# Reading a Helical Interface: A Two-Helix Minibinder on a MarR-Family Regulator

The surface this binder covers is mostly helical. It is a long nonpolar strip of leucine, isoleucine, alanine and aromatic side chains, with charged and polar residues along its edges. It belongs to a MarR family winged helix-turn-helix transcriptional regulator from Enterobacterales, a family of DNA-binding proteins that control gene expression. All the structures here are computer predictions, and every statement about binding is inferred from them, with nothing measured in a laboratory.

Target sequence: MHNPSTDLVDALERLNRLHHDFRNEVNNALINHGLTLSKVRVLKAIEEHEACNATDVMAVLSYSCRSVTESLESLEVAGLITRHKTPGNRKVKIISLTEQGQDRLHLAMQVRNDILTTLLSCLEGSELVLFRNIINKIWLSHGQNKHPGE

Starting binder sequence: MEFSNEQIIGVLAAAITALLIELDFIGPQAPDTKSGKLYRRIQRMVEILKPEFIKYALEYFEEEARKQ

Predicted complex (target, then binder):
Amino acid sequence: MHNPSTDLVDALERLNRLHHDFRNEVNNALINHGLTLSKVRVLKAIEEHEACNATDVMAVLSYSCRSVTESLESLEVAGLITRHKTPGNRKVKIISLTEQGQDRLHLAMQVRNDILTTLLSCLEGSELVLFRNIINKIWLSHGQNKHPGE
Amino acid sequence: MEFSNEQIIGVLAAAITALLIELDFIGPQAPDTKSGKLYRRIQRMVEILKPEFIKYALEYFEEEARKQ
């Protein structure tokens, strides 16, 4: 005898499993390019924060001082960031992406996009239209122009 | 065009999964940055889609139970 509540629980478990599997695929692909999610997030914070310093990265990401310090050192050794003293504030170093750092962040975005494209490849044309309409409706909804911190 | 509950469940699952992958990739950010605003928008999208997934999944499994 079918129990709809049990079948729903199984469907929710499959959704969780699907997310877990694709999450692992993204993480494994990032490792293959010499990155971790933490390092990608540090690179993105630097990209978005004009005149970014280490304190800014800690605040933006809510990471510990040790974690940020380790990530910045690793990224600098890899040639993905540089640190500079500014004229007028000799005790604060400003962090910038190198050209290689920008390229590596772009590659990480491509990796994520490839995983998403694969996920969507199972959808038939009509289902893809429905997917697009759902996402666009939510994206363009009143909620995206109003958020709790505005 | 009409979509079956199974088709709607599949599309919702794919949408939620894609958004969750994006959340994992972005990670939490300060609220006033571009990434922080995007993170919160995606969180809201997931919050809306999960109840819809549950609704259509329940309808699908109740319908399948009637077919026995």

The binder has 68 residues and two main helices. In the predicted starting complex, helix 1 sets Val11, Ala14 and Ala15 against the target's Phe131, Ile21 against Phe22 and Leu116, and Phe25 among Leu30, Val40, Ala108, Met109 and Arg112. The binder's Asp24 and Glu22 form salt bridges with the target's Arg23 and Arg112. Helix 2 places Met45, Ile48 and Leu49 on the target's Ile138, and Phe53 and Phe61 near its first helix. Each mutant below is compared with the incumbent, the best design so far. Before reading each result, try to predict it from the chemistry.

1. This mutant carries two changes in helix 1, Ile21→Gln and Phe25→Pro. In this model, the pair appears to leave the binder much worse at binding the target, so the starting design remains the incumbent. Ile21 packs against the target's Phe22 and Leu116, and Phe25 fills a largely nonpolar pocket. The mutant's predicted placement is too uncertain to assign new contacts. Proline disrupts helical hydrogen bonding and glutamine puts a polar group among nonpolar neighbors, so either may contribute; the test does not separate them.

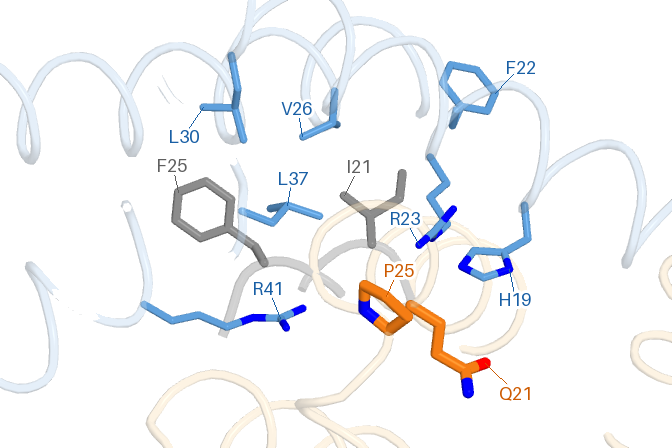
Phe25→Pro and Ile21→Gln, old side chains gray and new ones orange, laid onto the earlier design's pose beside the target's His19, Phe22, Arg23, Val26, Leu30, Leu37 and Arg41 in blue. These views use one predicted model apiece and draw its polar contacts as dashes; a bond that most other predictions lack is treated as absent in the text.

2. The single change here is Phe25→Tyr, in helix 1. Making it should leave binding much weaker, by this prediction, and the incumbent is unchanged. Phe25 packs on the target's Leu30, Val40, Ala108, Met109 and Arg112. Tyrosine keeps the aromatic ring but adds a hydroxyl, and the model cannot place the mutant reliably. A likely reason is that this mostly nonpolar pocket accommodates the added polar group poorly.

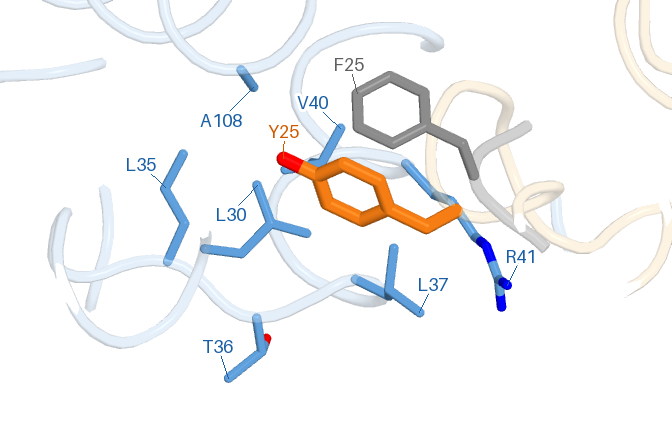
Phe25→Tyr laid onto the earlier design's pose, with the target's Leu30, Leu35, Thr36, Leu37, Val40, Arg41 and Ala108.

3. The Ala15→Pro mutant, changed in the middle of helix 1, is scored against the incumbent. Its predicted binding is judged far worse, and the change is dropped. Ala15 packs on the target's Phe131, and Pro15 still does. The binder as a whole shifts, however: Phe3 loses Ser126, Phe25 loses Ala108, and the binder's Arg41 loses Trp139. Proline cannot supply the usual backbone hydrogen bond within a helix, which may explain why the damage spreads beyond the contact at position 15.

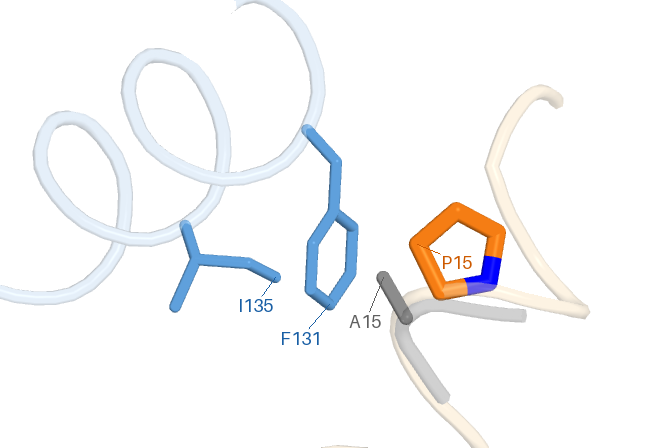
Ala15→Pro beside the target's Phe131 and Ile135.

4. Two changes come together, Phe25→His in helix 1 and Phe53→Trp in helix 2. Against the target, the pair makes for a much worse binder in the prediction, and the starting design stays in place. Phe25 sits in the pocket described above, while Phe53 packs on the target's Ala11, Leu12 and Leu15. Neither replacement has a dependable predicted position. Histidine is more polar than phenylalanine and tryptophan is bulkier, so both could fit poorly, but their effects cannot be told apart.

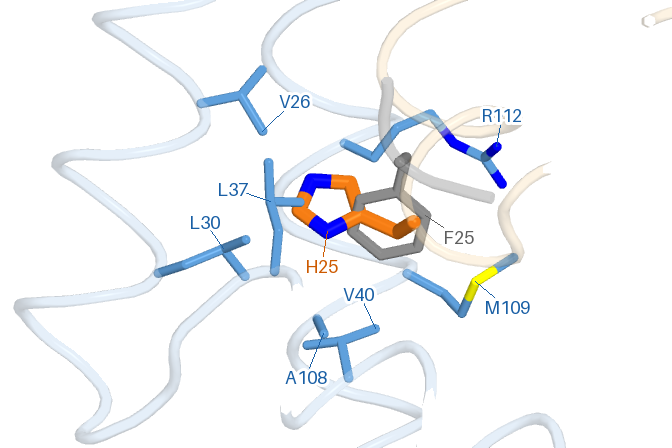
Phe25→His laid onto the earlier design's pose, with the target's Val26, Leu30, Leu37, Val40, Ala108, Met109 and Arg112.

5. This mutant makes one change near the end of helix 1, Asp24→Val. There is reason to expect, from the model, that it makes binding to the target much weaker; the incumbent keeps Asp24. That aspartate hydrogen-bonds to the target's His19 and forms a salt bridge with Arg23, while its backbone hydrogen-bonds to the target's Arg41. Valine cannot reproduce the side chain's polar contacts. With no trustworthy pose for the mutant, though, the contacts do not show whether that loss accounts for the whole drop.

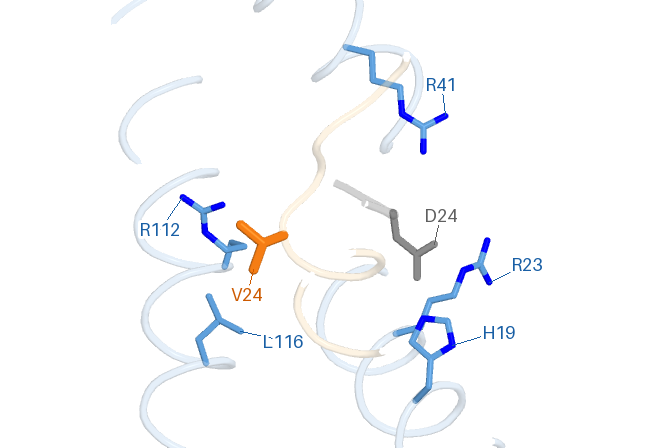
Asp24→Val laid onto the earlier design's pose, with the target's His19, Arg23, Arg41, Arg112 and Leu116.

6. The changes are Ala15→Arg in helix 1 and Ile54→Gln in helix 2. Scoring of the pair against the target places it far below the incumbent in predicted binding, and neither is kept. Ala15 rests on the target's Phe131, and Ile54 lies at the margin of contact with Leu8 and Leu12. The new arrangement is unresolved. One possible reason is that both changes bring polar groups to nonpolar surroundings, with arginine also adding bulk and charge; the share owed to each is unknown.

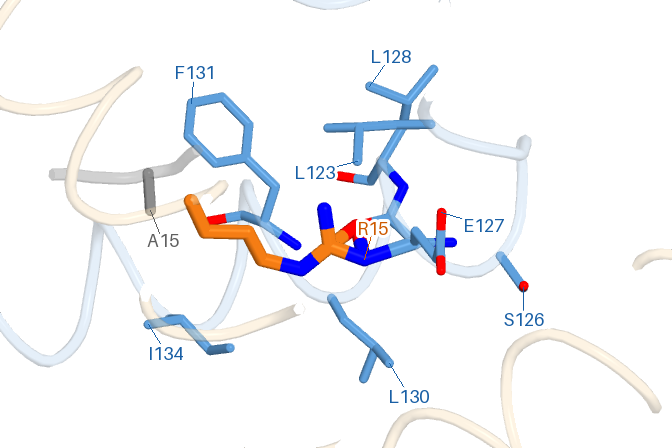
Ala15→Arg beside the target's Leu123, Ser126, Glu127, Leu128, Leu130, Phe131 and Ile134.

7. Here Ile21→Leu and Ile26→Glu are made together in helix 1. In this model, they appear to leave the binder much worse at binding the target, so the starting design is still the one to beat. Ile21 packs on the target's Phe22 and Leu116; Ile26 has only slight contact with Arg41. Leucine is nonpolar like isoleucine, and glutamate carries a charge opposite to arginine's, so the contacts do not explain so large a loss. The mutant's pose is also too uncertain to help.

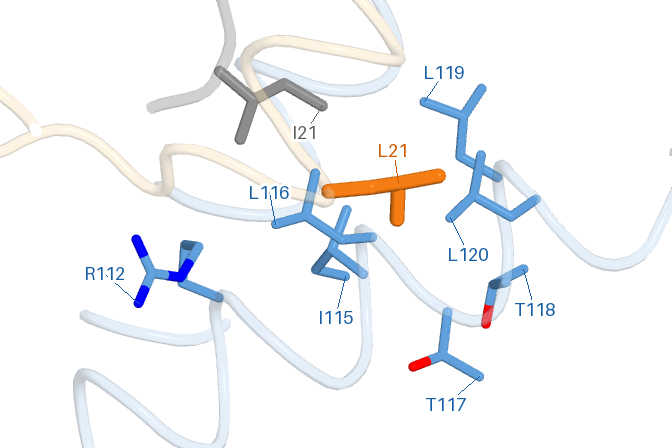
Ile21→Leu laid onto the earlier design's pose, with the target's Arg112, Ile115, Leu116, Thr117, Thr118, Leu119 and Leu120.

8. This mutant combines Asp24→Gly in helix 1 with Arg44→Met in helix 2. Introducing both should make binding much weaker, according to the prediction, and both are set aside. Asp24 bridges to the target's Arg23 and hydrogen-bonds to His19, whereas the binder's Arg44 only grazes Lys146. Glycine has no side chain with which to replace aspartate's contacts, a possible contributor. Arg44→Met changes at the same time, however, and the model settles on no clear placement for either.

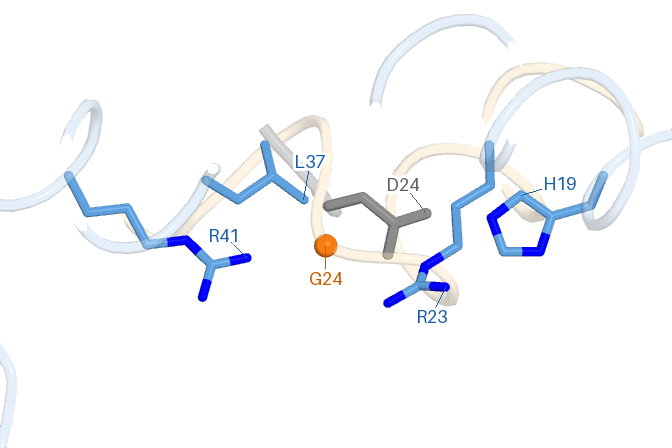
Asp24→Gly laid onto the earlier design's pose, with the target's His19, Arg23, Leu37 and Arg41.

9. The Thr33→Lys mutant, changed in the loop between the helices, is scored against the incumbent. Its predicted binding is judged far worse, and Thr33 is retained. Threonine makes only marginal contact with the target's Glu48 and His49. Lysine's positive charge might look suited to Glu48, yet the prediction goes the other way. Since the lysine mutant lacks a reliable pose, its contacts give no explanation.

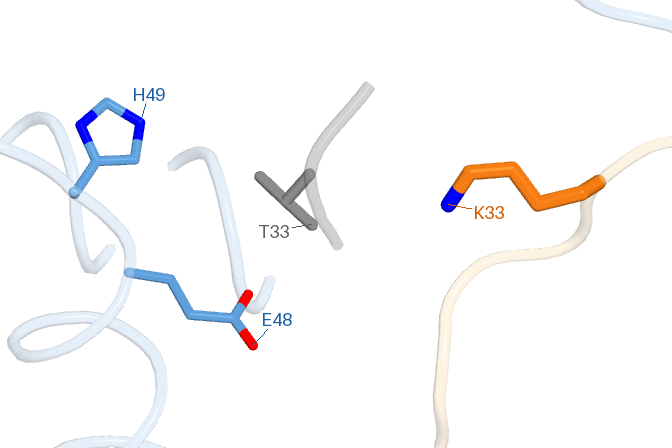
Thr33→Lys laid onto the earlier design's pose, with the target's Glu48 and His49.

10. Two distant changes are paired, Gly27→Gln in the loop after helix 1 and Glu62→Tyr late in helix 2. Against the target, they make for a much worse binder in the prediction, and the incumbent stands. Gln27 gains a hydrogen bond to the target's Arg41 and packs on Arg41 and Leu61. Meanwhile, Tyr62 has no lasting contact, Glu62's packing on Pro4 is gone, and Ala30 loses its backbone pairing and packing with Val60. The new contacts apparently do not compensate, though the cause cannot be assigned to one change.

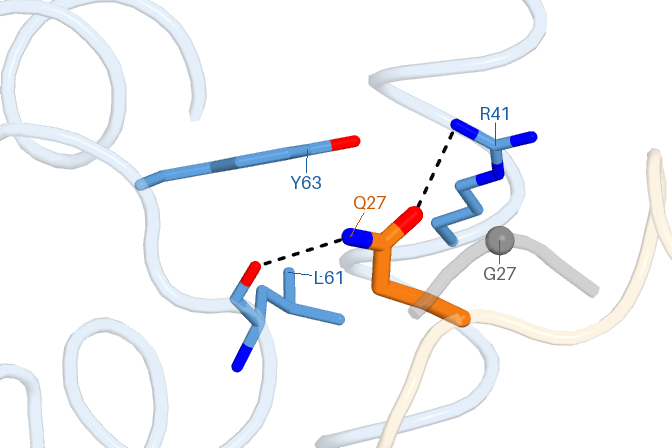
Gly27→Gln beside the target's Arg41, Leu61 and Tyr63.

11. The change is Leu20→Gln, on helix 1. There is reason to expect that it makes binding to the target stronger, as modelled, and by a clear margin. Gln20 is carried forward in the new incumbent. Both leucine and glutamine pack on the target's His19; a polar side chain may suit that polar neighbor better. Elsewhere, Phe3 gains packing on Glu127, Gln7 gains a hydrogen bond to Glu127, and Ala18 reaches Phe131. Phe25 loses Val40 and Ala108, and Phe53 loses Leu12, so the contact changes are mixed.

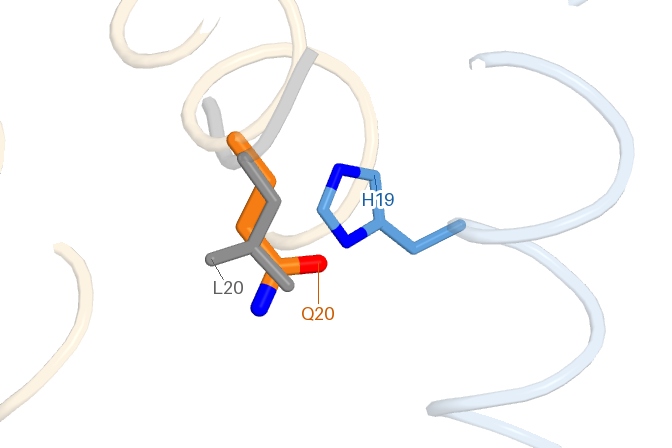
Leu20→Gln beside the target's His19.

12. Starting from the Gln20 design, this mutant makes the change Glu62→Lys in helix 2. Scoring against the target places it level with the incumbent in predicted binding, so Glu62 stays. In this incumbent Glu62 has no steady target contact, and Lys62 finds none either. That fits the small effect of reversing its charge. Leu49 loses its packing on the target's Ile134, without a visible cost in the overall prediction.

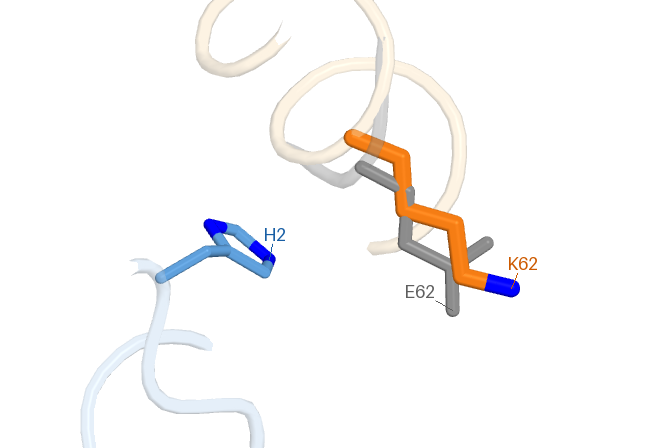
Glu62→Lys beside the target's His2.

13. Phe25→Arg in helix 1 is joined by Ala57→Gly in helix 2. In this model, the two appear to leave the binder much worse at binding the target, and the Gln20 design remains the incumbent. Phe25 now packs on the target's Val26, Leu37, Met109 and Arg112, while Ala57 just reaches Ala11. No firm pose emerges for the mutant. Arginine would bring positive charge into a mainly nonpolar pocket that also contains Arg112, a plausible problem, but the glycine change leaves the cause unisolated.

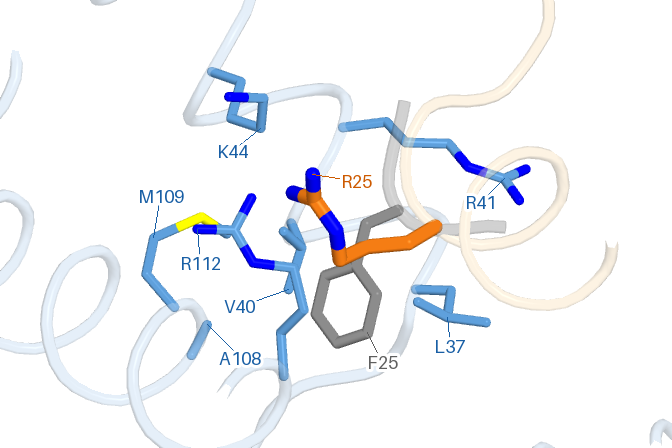
Phe25→Arg laid onto the earlier design's pose, with the target's Leu37, Val40, Arg41, Lys44, Ala108, Met109 and Arg112.

14. This mutant changes Asp24→Met, in helix 1 of the Gln20 design. The substitution should make binding no different, as predicted, and the incumbent keeps aspartate. Asp24's salt bridge to the target's Arg23 and hydrogen bond to His19 disappear. Met24 instead packs on Arg23, Val26 and Leu37, its backbone still hydrogen-bonds to the target's Arg41, and Gln20 gains a hydrogen bond to His19. Nonpolar packing may offset the lost charge pairing. Met1 also loses Ser126, and Leu49 loses Ile134.

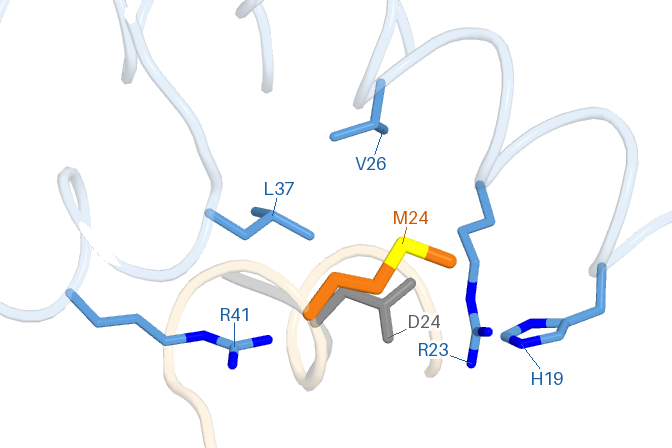
Asp24→Met beside the target's His19, Arg23, Val26, Leu37 and Arg41.

15. The Asp24→Glu mutant, again in helix 1, is scored against the same Gln20 incumbent. Its predicted binding is judged equivalent, and Asp24 is kept. Glutamate preserves the hydrogen bond to the target's His19, the salt bridge to Arg23 and the backbone hydrogen bond to Arg41. It adds a salt bridge to Arg41 and packing on Leu37. Keeping the negative charge probably helps explain the similar result, although the extra contacts bring no predicted gain.

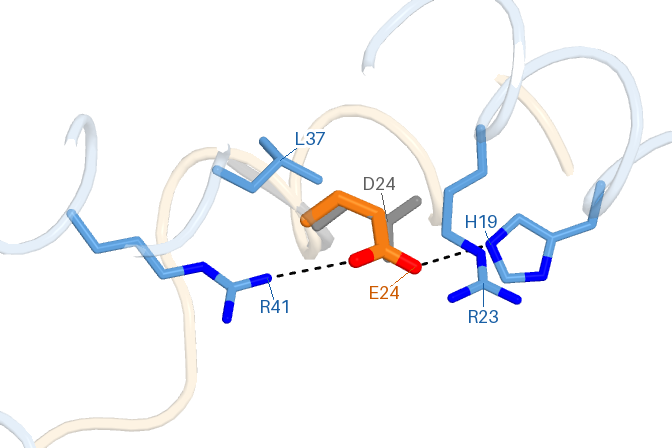
Asp24→Glu beside the target's His19, Arg23, Leu37 and Arg41.

16. Two changes, Leu19→Met in helix 1 and Phe53→Asn in helix 2, are tested together. Against the target, they make for a much worse binder in the prediction, and both are rejected. Met19 still packs on the target's Ile135, but Asn53 loses Phe53's packing on Ala11 and Leu15. Phe61 also loses Asp7 and Ala11, and Ala65 loses His2. A new salt bridge from Glu6 to Arg14, and contact between the binder's Arg41 and Gly143, do not rescue the result. Replacing an aromatic ring with a small polar group is a likely contributor, not an isolated cause.

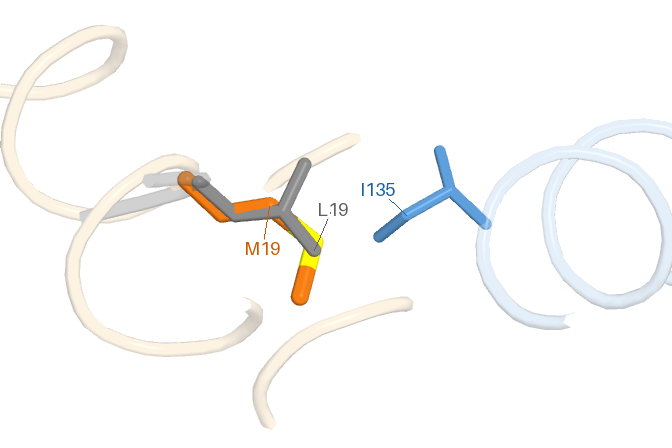
Leu19→Met beside the target's Ile135.

17. This mutant makes two changes in helix 2, Ile48→Thr and Pro51→Lys. There is reason to expect that together they make binding to the target stronger, as modelled, by a clear margin. Both join Gln20 in the new incumbent. Thr48 keeps Ile48's packing on the target's Ile138 and adds a hydrogen bond to His142, a plausible benefit of its polar group. Position 51 has no steady contact before or after, and its share is unknown. Leu12 gains Ile134, Met45 gains His142 and Phe53 gains Leu12, while Leu49 loses Ile134 and Ala65 loses His2.

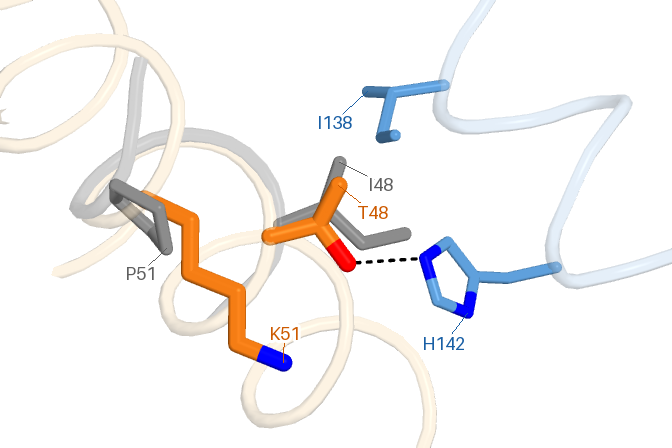
Ile48→Thr and Pro51→Lys beside the target's Ile138 and His142.

18. From this updated incumbent, the change is Arg44→Gln in helix 2. Scoring against the target places it level with the incumbent in predicted binding, so Arg44 remains. Both arginine and glutamine pack on the target's His142. The preserved contact fits the unchanged result and suggests that a positive charge is not essential here.

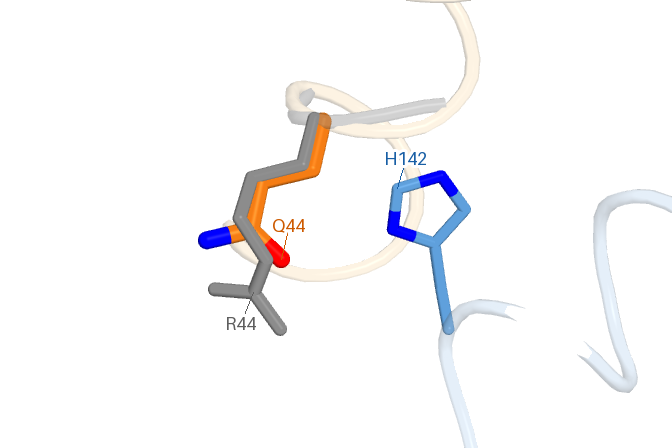
Arg44→Gln beside the target's His142.

The best design overall is therefore the starting binder with Leu20→Gln, Ile48→Thr and Pro51→Lys. Its predicted binding is far better than the starting design's, and its modelled interface is well defined.

Final binder sequence: MEFSNEQIIGVLAAAITALQIELDFIGPQAPDTKSGKLYRRIQRMVETLKKEFIKYALEYFEEEARKQ

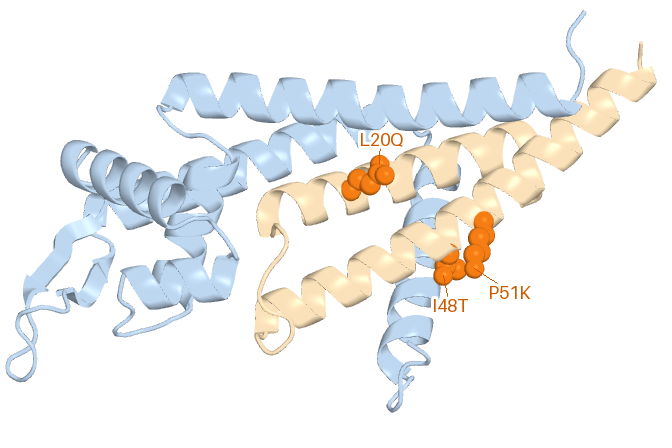
The whole final complex, with the target pale blue, the binder pale orange, and the side chains that differ from the start shown as orange spheres.

What does this target want from a binder? The predictions favor a nonpolar face on helix 1, with small alanines at 14 and 15 against the target's Phe131 and phenylalanine at 25 in the pocket near Met109. Tyrosine alone at 25 is predicted to be costly, and proline, histidine and arginine also fare badly there, though each arrives with another change. Proline alone at 15 is harmful too; arginine there fails only in a pair.

Near the target's His19, glutamine at 20 is favored over leucine. Position 24 depends on its setting: valine fares badly beside Leu20, yet methionine and glutamate match aspartate beside Gln20. An acid suits the target's Arg23, but is not strictly required.

On helix 2, the predictions favor aromatic packing from Phe53 and Phe61 against the target's first helix, although the losses at 53 come only in pairs. Threonine at 48 can combine packing on Ile138 with a hydrogen bond to His142, but its benefit is not separated from that of Lys51. Positions 44 and 62 tolerate the single changes to glutamine and lysine. The main things to avoid are proline within helix 1, polar additions to the Phe25 pocket, and the assumption that an extra contact or a matching charge must improve binding.